# Editing a nanobody against a spider deoxyuridine 5'-triphosphate nucleotidohydrolase

The target is deoxyuridine 5'-triphosphate nucleotidohydrolase from *Araneus ventricosus*.

Target sequence: MSPAPLQVDYELTQPFAVAPTVFDGESPGIDFYYPKNGIGLVIEDGRQVTINTHVIVRLSKGMVGVLMDKSSVVTHKGLKVEAGLIDTGYRGEISVVLSNLSGAQKTIKPEEPIAQMFLHVAHHHTLRKVDKIAADTNRGTRGFGTEQSVNRNNANELKKCEIL

Starting nanobody, numbered sequentially along the chain: QVQLVESGGGLVQAGGSLRLSCAASGRTVSDLSMGWFRQAPGKERESVAAILGRSGSAHYADSVKGRFTISRDNSKNTVYLQMNSLKPEDTAVYYCAAHDEDVLGDEEYYDYWGQGTQVTVSS

Backbone model:
Amino acid sequence: MSPAPLQVDYELTQPFAVAPTVFDGESPGIDFYYPKNGIGLVIEDGRQVTINTHVIVRLSKGMVGVLMDKSSVVTHKGLKVEAGLIDTGYRGEISVVLSNLSGAQKTIKPEEPIAQMFLHVAHHHTLRKVDKIAADTNRGTRGFGTEQSVNRNNANELKKCEIL
Amino acid sequence: QVQLVESGGGLVQAGGSLRLSCAASGRTVSDLSMGWFRQAPGKERESVAAILGRSGSAHYADSVKGRFTISRDNSKNTVYLQMNSLKPEDTAVYYCAAHDEDVLGDEEYYDYWGQGTQVTVSS
């Protein structure tokens, strides 16, 4: 596999959109910002808001984006980013969902950070329904409560373990 | 279903004052978050002041803080924008807008819009 650096292309769909940024040397997250104009965001306690960043991204093949809390938003303002998966092929505008669980009215000024996005490898998988999943591993049905001497001295249980 | 009609625009000299009115019908202004937006020629429309429906708290863009005051009169079902110390840069079409949520944000949140009123500030 090539060790080429990961690249994210971005497009600003509006003149008041703020370009996303990466912080060199500290965090691999891509920071997203509230748009430039107006009063910004005001959100009452217990409410949820969707912010259109007016940014479109193109992720590298095999990658997805995960929107997550940025510590300055959570720590200083008490706002929670409702995490969202950005599919590799998504070409719509990135939106950030914020919930205010702080107990007070909160604000975000224009051009302030609202969330960050991390890149993650997207593994292929298929699902298969089975009738039963056997509990025949070492972790199996025991787990925490297994009696060490009991299992060895119990012929029926020991024979099941030996079969596996 | 909600109609908004702005009035009170006009020509004023720099340093002067105007009061814009937004009369609402179809809904009670206390049930709505309402705001004023402005659009200067060749510029994007921007929010300048807004008031939350439930709490009645008022919020302002930095460019107008201390000069503009938003208020509402529930008995007249009207929201006002008092504009003092006007500057030529305040020249724009001013729009009243409203929506049902207890959030103030960009114009995308506002479902109901007035037709706008022109404010011109001469130097």
């Amino acid at each position: 596999m090539s060790p080429a650096p990961l690249q994210v292309d971005y497009e600003l769909t509006q003149p008041f959109a703020v370009a996303p940024t990466v912080f060199d040397g500290e965090s691999p997250g891509i920071d997203f910002y509230y748009p430039k104009n107006g009063i910004g965001l005001v959100i009452e306690d217990g409410r949820q808001v969707t912010i259109n960043t007016h940014v479109i991204v193109r992720l590298s093949k095999g990658m997805v984006g995960v929107l997550m809390d940025k510590s300055s938003v959570v720590t200083h303002k008490g706002l929670k980013v409702e995490a969202g998966l950005i599919d590799t092929g998504y070409r719509g505008e990135i939106s950030v969902v914020l919930s205010n669980l702080s107990g007070a009215q909160k604000t975000i000024k224009p051009e302030e950070p609202i969330a960050q996005m991390f890149l993650h490898v997207a593994h292929h998988h298929t699902l298969r329904k089975v009738d039963k999943i056997a509990a025949d591993t070492n972790r199996g049905t025991r787990g925490f409560g297994t009696e060490q001497s009991v299992n060895r001295n119990n012929a029926n249980e020991l024979k099941k373990c030996e079969i596996l | 279903q909600v109609q908004l009609v702005e009035s009170g625009g006009g020509l004023v000299q720099a340093g002067g004052s105007l009061r814009l009115s937004c009369a609402a019908s179809g809904r009670t202004v206390s049930d709505l978050s309402m705001g004023w937006f402005r659009q200067a020629p060749g510029k994007e429309r921007e929010s300048v002041a807004a008031i939350l429906g439930r709490s009645g708290s008022a919020h302002y863009a930095d460019s107008v803080k201390g000069r503009f005051t938003i208020s509402r009169d529930n008995s007249k079902n009207t929201v006002y924008l008092q504009m003092n110390s006007l500057k030529p840069e305040d020249t724009a079409v001013y729009y009243c807008a409203a929506h049902d949520e207890d959030v103030l944000g960009d114009e995308e949140y506002y479902d109901y819009w007035g037709q706008g009123t022109q404010v011109t500030v001469s130097s």

All structures and outcomes described here are computed predictions, with no experimental test behind them.

## 1. G105L

The first edit, G105L, replaces a CDR3 glycine that only grazes target Y34 and G40. Predicted affinity falls sharply relative to the starting nanobody, which remains the baseline. The design has no reliable bound pose, perhaps because leucine needs more room, or allows less backbone freedom, than glycine.

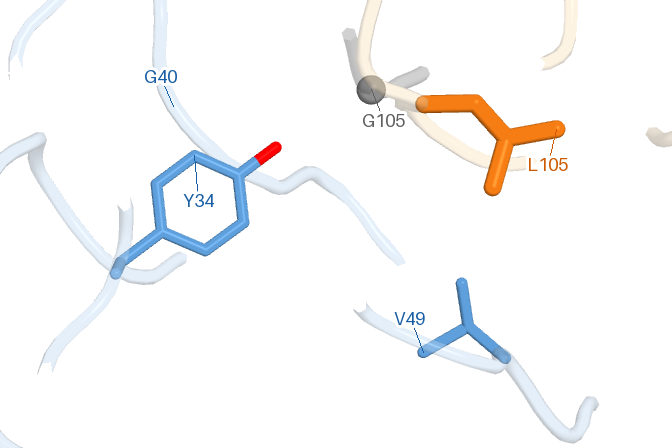
G105L laid onto the baseline pose near target Y34, G40 and V49, with the old residue gray, the new one orange and target residues blue. Here and below, any dashes link polar atoms that lie close in one sampled model; the discussion ignores those that don't recur across predictions.

## 2. D102W/L104M/G105M

D102W/L104M/G105M changes three CDR3 positions. Besides the glycine, it replaces D102, which forms a salt bridge with target R47, and L104, which rests on target I39 and V42. The design ranks far worse and is discarded. It cannot be placed on the target with confidence, and no single edit can be blamed, although position 105 again gains bulk.

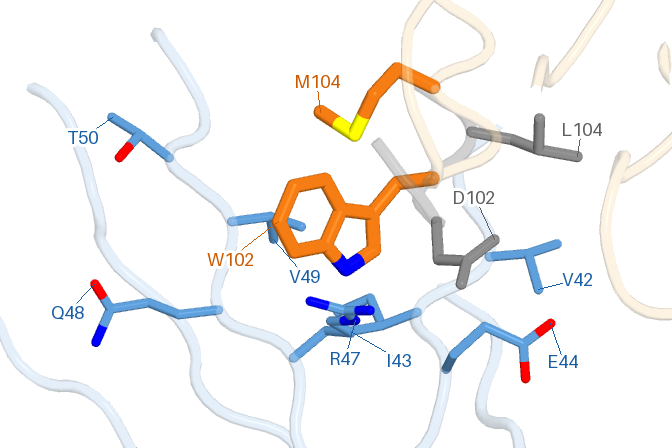
D102W and L104M with target V42, E44, R47 and V49.

## 3. L104I

L104I swaps one aliphatic isomer for another where the leucine contacts target I39 and shares a backbone hydrogen bond with V42. The edit is predicted to be helpful and enters the baseline. Isoleucine keeps these contacts, and binder S47 now also leans on target I39. A β-branched residue favors an extended backbone, which may steady the pairing with the target strand.

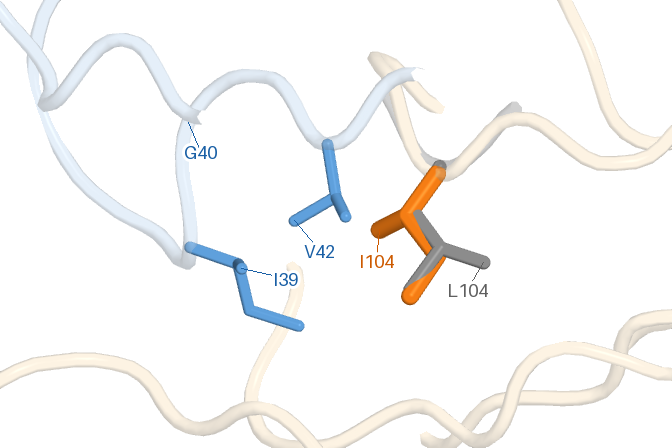
L104I beside target I39, G40 and V42.

## 4. D102S/G105K/Y109L

D102S/G105K/Y109L removes the salt bridge to target R47, replaces the glycine, and exchanges a tyrosine that lies on target V49 and T50. The combination is predicted to destabilize the complex severely and is dropped. No dependable pose emerges. Lysine at 105 could be enough to explain this, but the other edits may contribute.

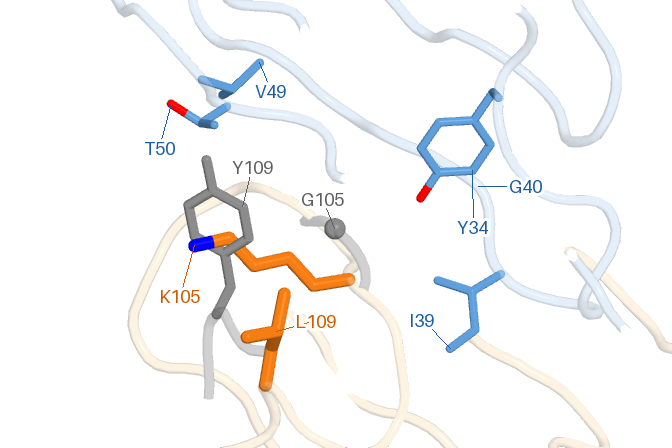
Y109L and G105K near target Y34, G40, V49 and T50.

## 5. R54N/E108Q/Y109F

R54N/E108Q/Y109F removes two charges and a hydroxyl. In the baseline, binder R54 sits near the like-charged target R47, E108 brushes target N52 and H54, and Y109 hydrogen-bonds to the target T50 backbone. Predicted affinity rises, and all three edits are carried forward.

Binder N54 makes no lasting contact, Q108 lies against target N52 and hydrogen-bonds to its backbone, and F109 moves onto target L41. Less repulsion and better nonpolar packing may together outweigh the accompanying loss of the salt bridge from binder D102.

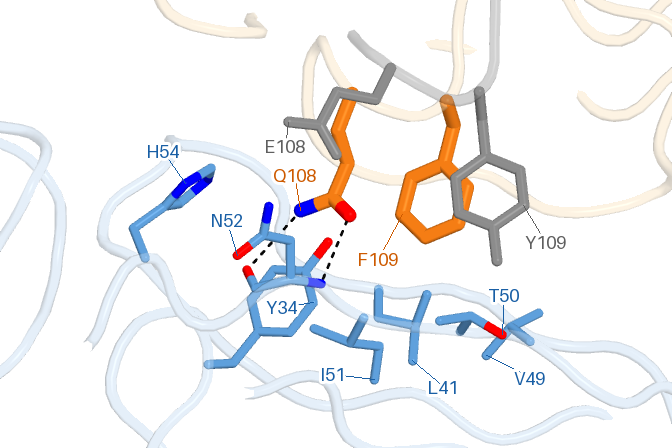
Y109F and E108Q among target L41, V49, T50, N52 and H54.

## 6. F109Y

F109Y restores the hydroxyl to the ring that contacts target L41. This design is inferior by the score, so phenylalanine stays. Tyrosine returns to target V49 and T50 and recovers its hydrogen bond, but leaves L41. The nonpolar contact appears to be worth more, which suggests that Y109F supplied part of the preceding gain.

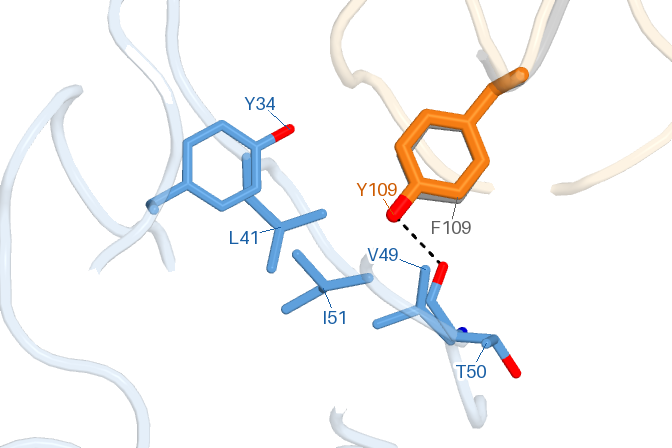
F109Y with target L41, V49, T50 and I51.

## 7. G105I

G105I puts a branched side chain where glycine lightly touches target Y34, G40 and L41. The design ranks far below the baseline and is rejected. As with leucine, no credible pose is found, suggesting that these neighbors do not form a pocket for a large hydrophobic group.

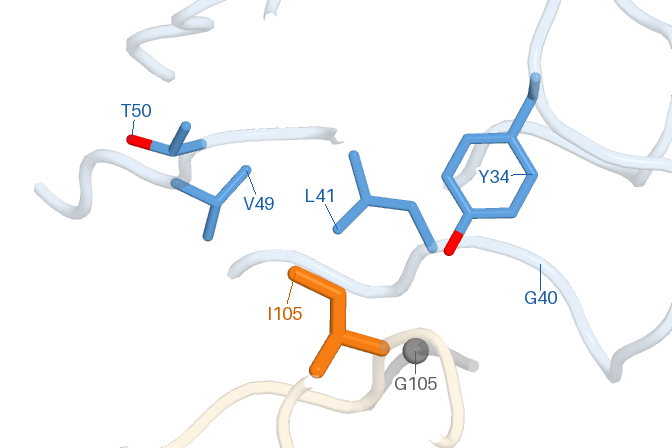
G105I near target Y34, G40 and L41.

## 8. A50I/L52Y/S55G

A50I/L52Y/S55G alters CDR2, where A50 skims target I39, L52 rests against target E44, and S55 hydrogen-bonds to that same glutamate. Predicted affinity drops steeply, and the edits are set aside.

Binder I50 does pack against target I39, but Y52 makes only glancing contact and G55 has no steady partner. Binder S57 and H59 also lose their hydrogen bonds to target Q105. The disrupted polar network probably costs more than the added packing returns.

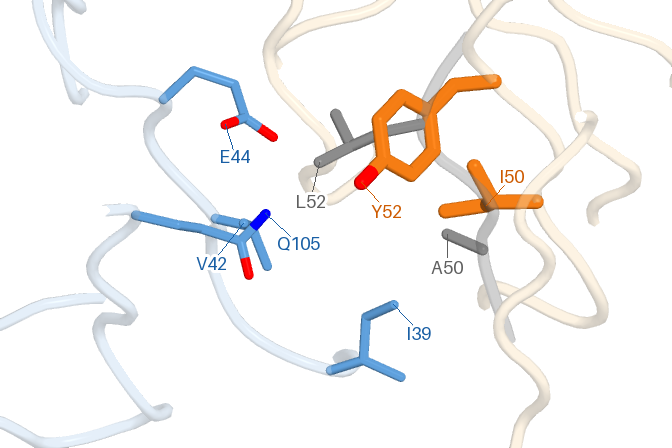
L52Y and A50I with target I39, V42, E44 and Q105.

## 9. L52V/G105N

L52V/G105N shortens the leucine against target E44 and makes the glycine near target Y34 polar. By the score the pair is greatly inferior, and the baseline stands. The binding pose is uncertain. Asparagine tolerates some backbone angles typical of glycine, but its size, or the shorter residue at 52, may be the obstacle.

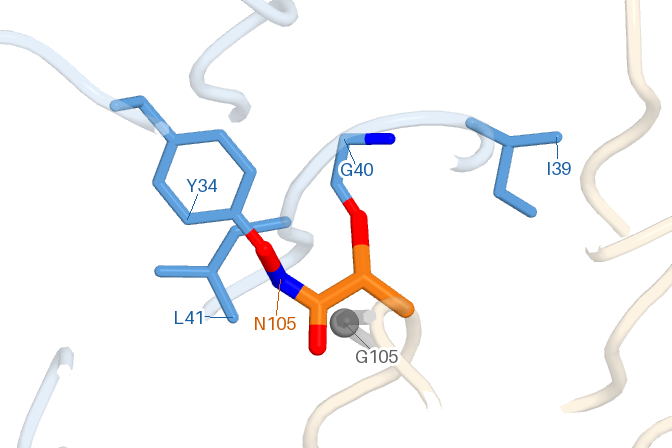
G105N beside target Y34, I39, G40 and L41.

## 10. Q108V

Q108V replaces the glutamine that contacts target N52 and hydrogen-bonds to its backbone. The edit is predicted to be harmful and is not kept. Valine finds no stable partner, and binder F109 slips from target L41 to V49. Glutamine probably provides both the reach and the polar group that this site needs.

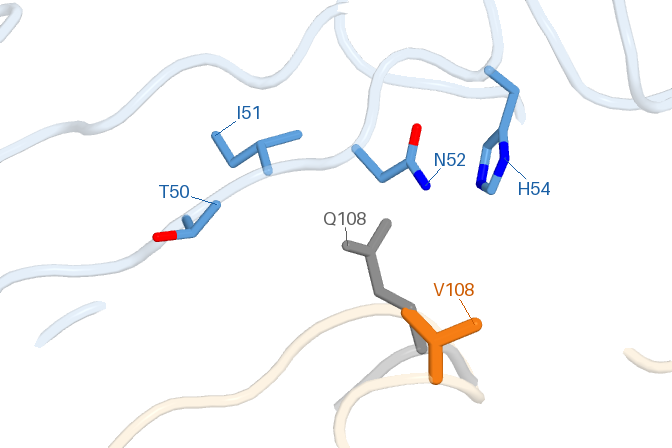
Q108V near target T50, I51, N52 and H54.

## 11. D106L

D106L replaces a CDR3 aspartate that lies against target N37 and hydrogen-bonds through its backbone to target Y34. The design ranks better and becomes the baseline.

Leucine spreads across target Y34, P35 and N37, where the aromatic and proline rings plausibly suit a hydrocarbon better than a carboxylate. Binder I104 loses contact with target I39, while D102 regains its salt bridge to target R47 and forms a backbone hydrogen bond with target E44.

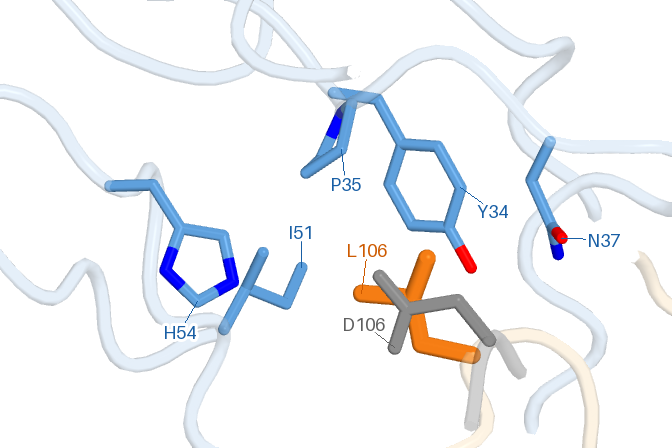
D106L with target Y34, P35 and N37.

## 12. L52W/L106F

L52W/L106F makes two leucines aromatic, one lying on target V42 and E44 and the other on target Y34, P35 and N37. A large fall in predicted affinity follows, so both leucines remain. The complex has no well-defined pose. Either ring might be too bulky, and this design cannot distinguish them.

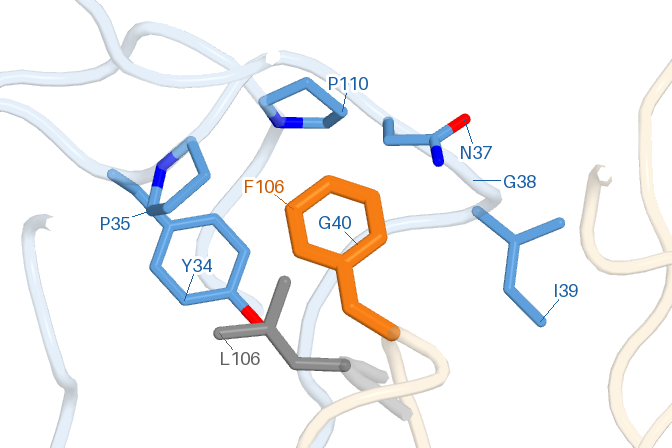
L106F near target Y34, P35, N37 and G38.

## 13. A50G/D102R

A50G/D102R trims an alanine that scarcely reaches target I39 and reverses the charge of the aspartate paired with target R47. The pair is predicted to stabilize the complex and is adopted.

Binder G50 remains marginal to the interface. R102 keeps the backbone hydrogen bond to target E44 and still packs against E44 and R47, despite sharing the latter's charge. These contacts do not explain the gain, and neither edit can be credited alone, but the salt bridge appears dispensable.

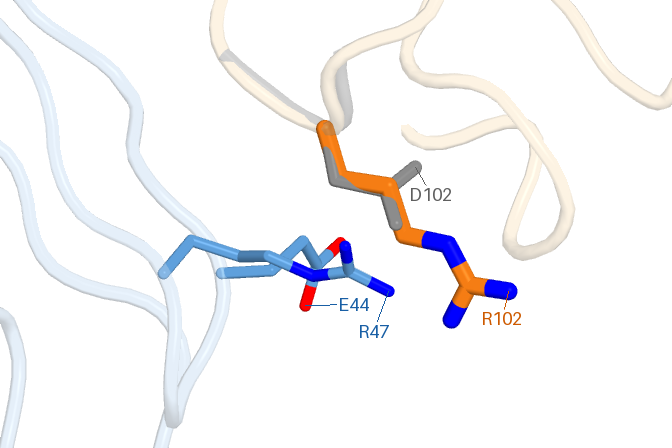
D102R beside target E44 and R47.

## 14. L52K

L52K introduces a positive charge where leucine sits among target V42, E44 and Q105. It is predicted to be very harmful, and the baseline is unchanged. Although lysine could in principle pair with the glutamate, no convincing pose results. The site seems to need compact nonpolar packing more than a complementary charge.

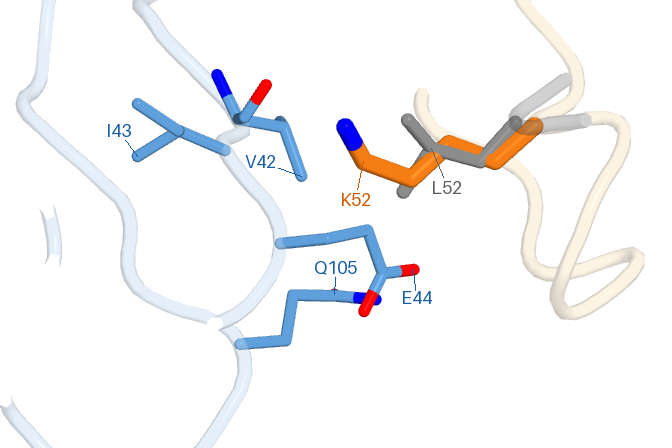
L52K laid onto the baseline pose near target V42, I43, E44 and Q105.

## 15. L52F/G105A

L52F/G105A enlarges that same leucine and adds a methyl group to G105, whose backbone now hydrogen-bonds to target N37. The design ranks much worse and is abandoned.

Binder F52 keeps target V42 and E44 but misses Q105, and A105 lacks the bond to target N37. The hydrogen bonds from binder S55 to target E44 and from binder S47 to target G38 also disappear. Added bulk at either position may nudge the nanobody out of place.

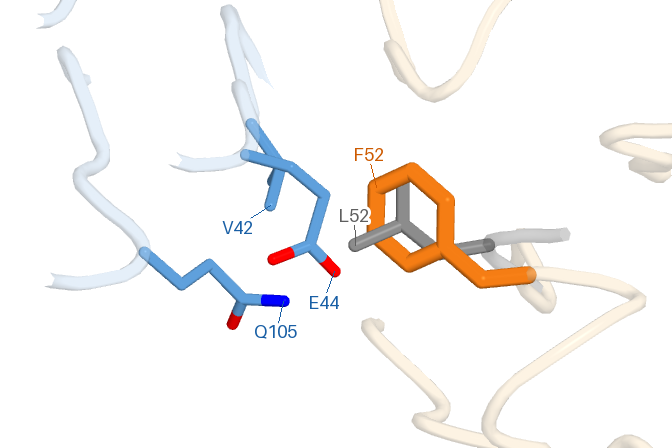
L52F with target V42, E44 and Q105.

## 16. S57T/F109I

S57T/F109I adds a methyl group to the serine hydrogen-bonded to target Q105 and removes the ring covering target L41, V49 and I51. Predicted affinity is far lower, and neither edit is retained. No pose can be assigned reliably. Isoleucine may cover too little of the hydrophobic patch, though threonine could also disturb CDR2.

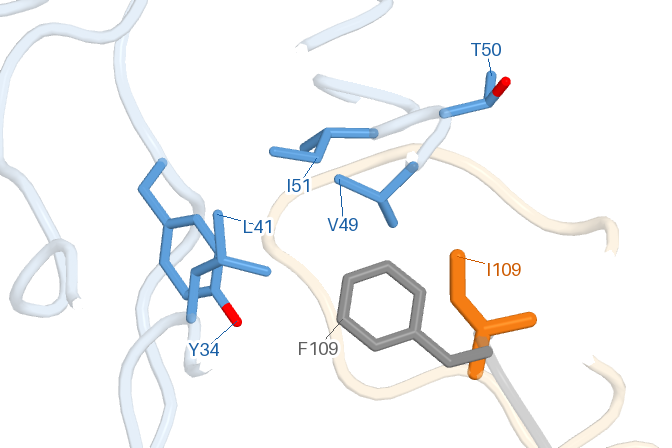
F109I laid onto the baseline pose near target L41, V49 and I51.

## 17. G50A/R102D/G105S

G50A/R102D/G105S reverses the edits of design 13, near target I39 and R47, and replaces the glycine bonded to target N37. The design is much inferior by the score and is not pursued.

Binder D102 and E101 both form salt bridges with target R47. However, S105 lacks the bond to target N37, and binder S47 and Q108 lose hydrogen bonds too. The decline exceeds the gain in design 13, suggesting that even serine is poorly tolerated at 105.

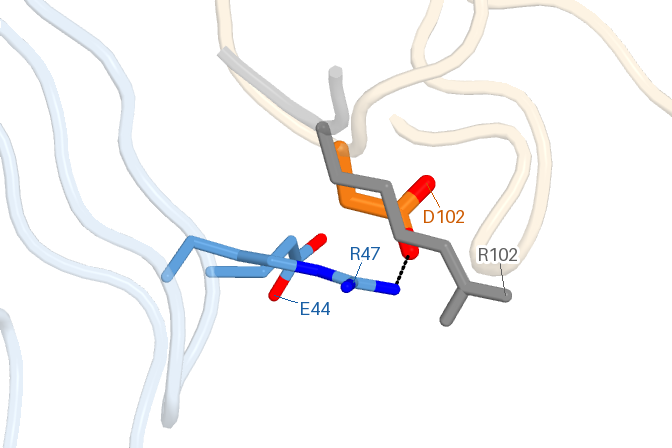
R102D beside target E44 and R47.

## 18. L106M

L106M substitutes an unbranched side chain for the leucine on target Y34, P35 and N37. The edit is predicted to destabilize the complex, so leucine is retained. Methionine keeps target Y34 and P35 but loses N37 and the backbone bond to Y34, while binder F109 leaves target I51. Leucine's branched shape probably fits this surface more closely.

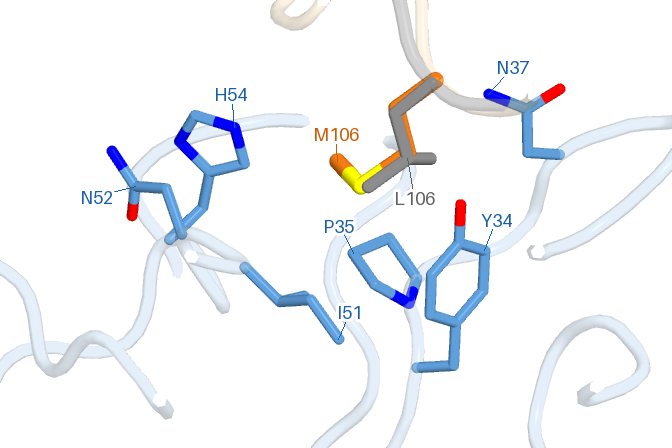
L106M with target Y34, P35, N37 and I51.

## What the predictions favor

Design 13 is the best overall. It carries A50G/R54N/D102R/L104I/D106L/E108Q/Y109F, ranks far better than the starting nanobody, and has a confidently predicted interface.

Final sequence: QVQLVESGGGLVQAGGSLRLSCAASGRTVSDLSMGWFRQAPGKERESVAGILGNSGSAHYADSVKGRFTISRDNSKNTVYLQMNSLKPEDTAVYYCAAHDERVIGLEQFYDYWGQGTQVTVSS

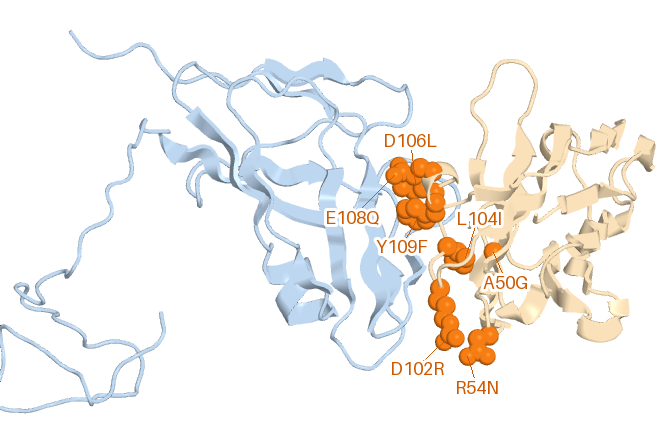
The final complex, with the target pale blue, the binder pale orange and side chains that differ from the start as orange spheres.

The predictions favor a CDR3 that pairs its backbone with target V42 and E44, through binder positions 104 and 102, and covers the neighboring nonpolar surfaces. This means isoleucine at 104, valine at 103 against target I43 and V49, leucine at 106 on target Y34 and P35, and phenylalanine at 109 on target L41, V49 and I51. Position 108 prefers glutamine to valine for reaching target N52. Position 105 is best left as glycine, since every design that replaces it ranks far worse, although only leucine and isoleucine are tested alone.

In CDR2, the favored arrangement is leucine at 52, with S55 hydrogen-bonded to target E44 and both S57 and H59 to target Q105. Framework contacts, never edited here, complete the interface: binder S47 and A61 meet the target loop from N37 to I39, and binder E44 rests on target P15 and F16.

The changes to avoid are any side chain at binder position 105, lysine and possibly aromatic rings at 52, methionine or aspartate at 106, and a hydroxyl on the ring at 109. Salt bridges to target R47 appear less valuable than close nonpolar fit and intact backbone hydrogen bonds.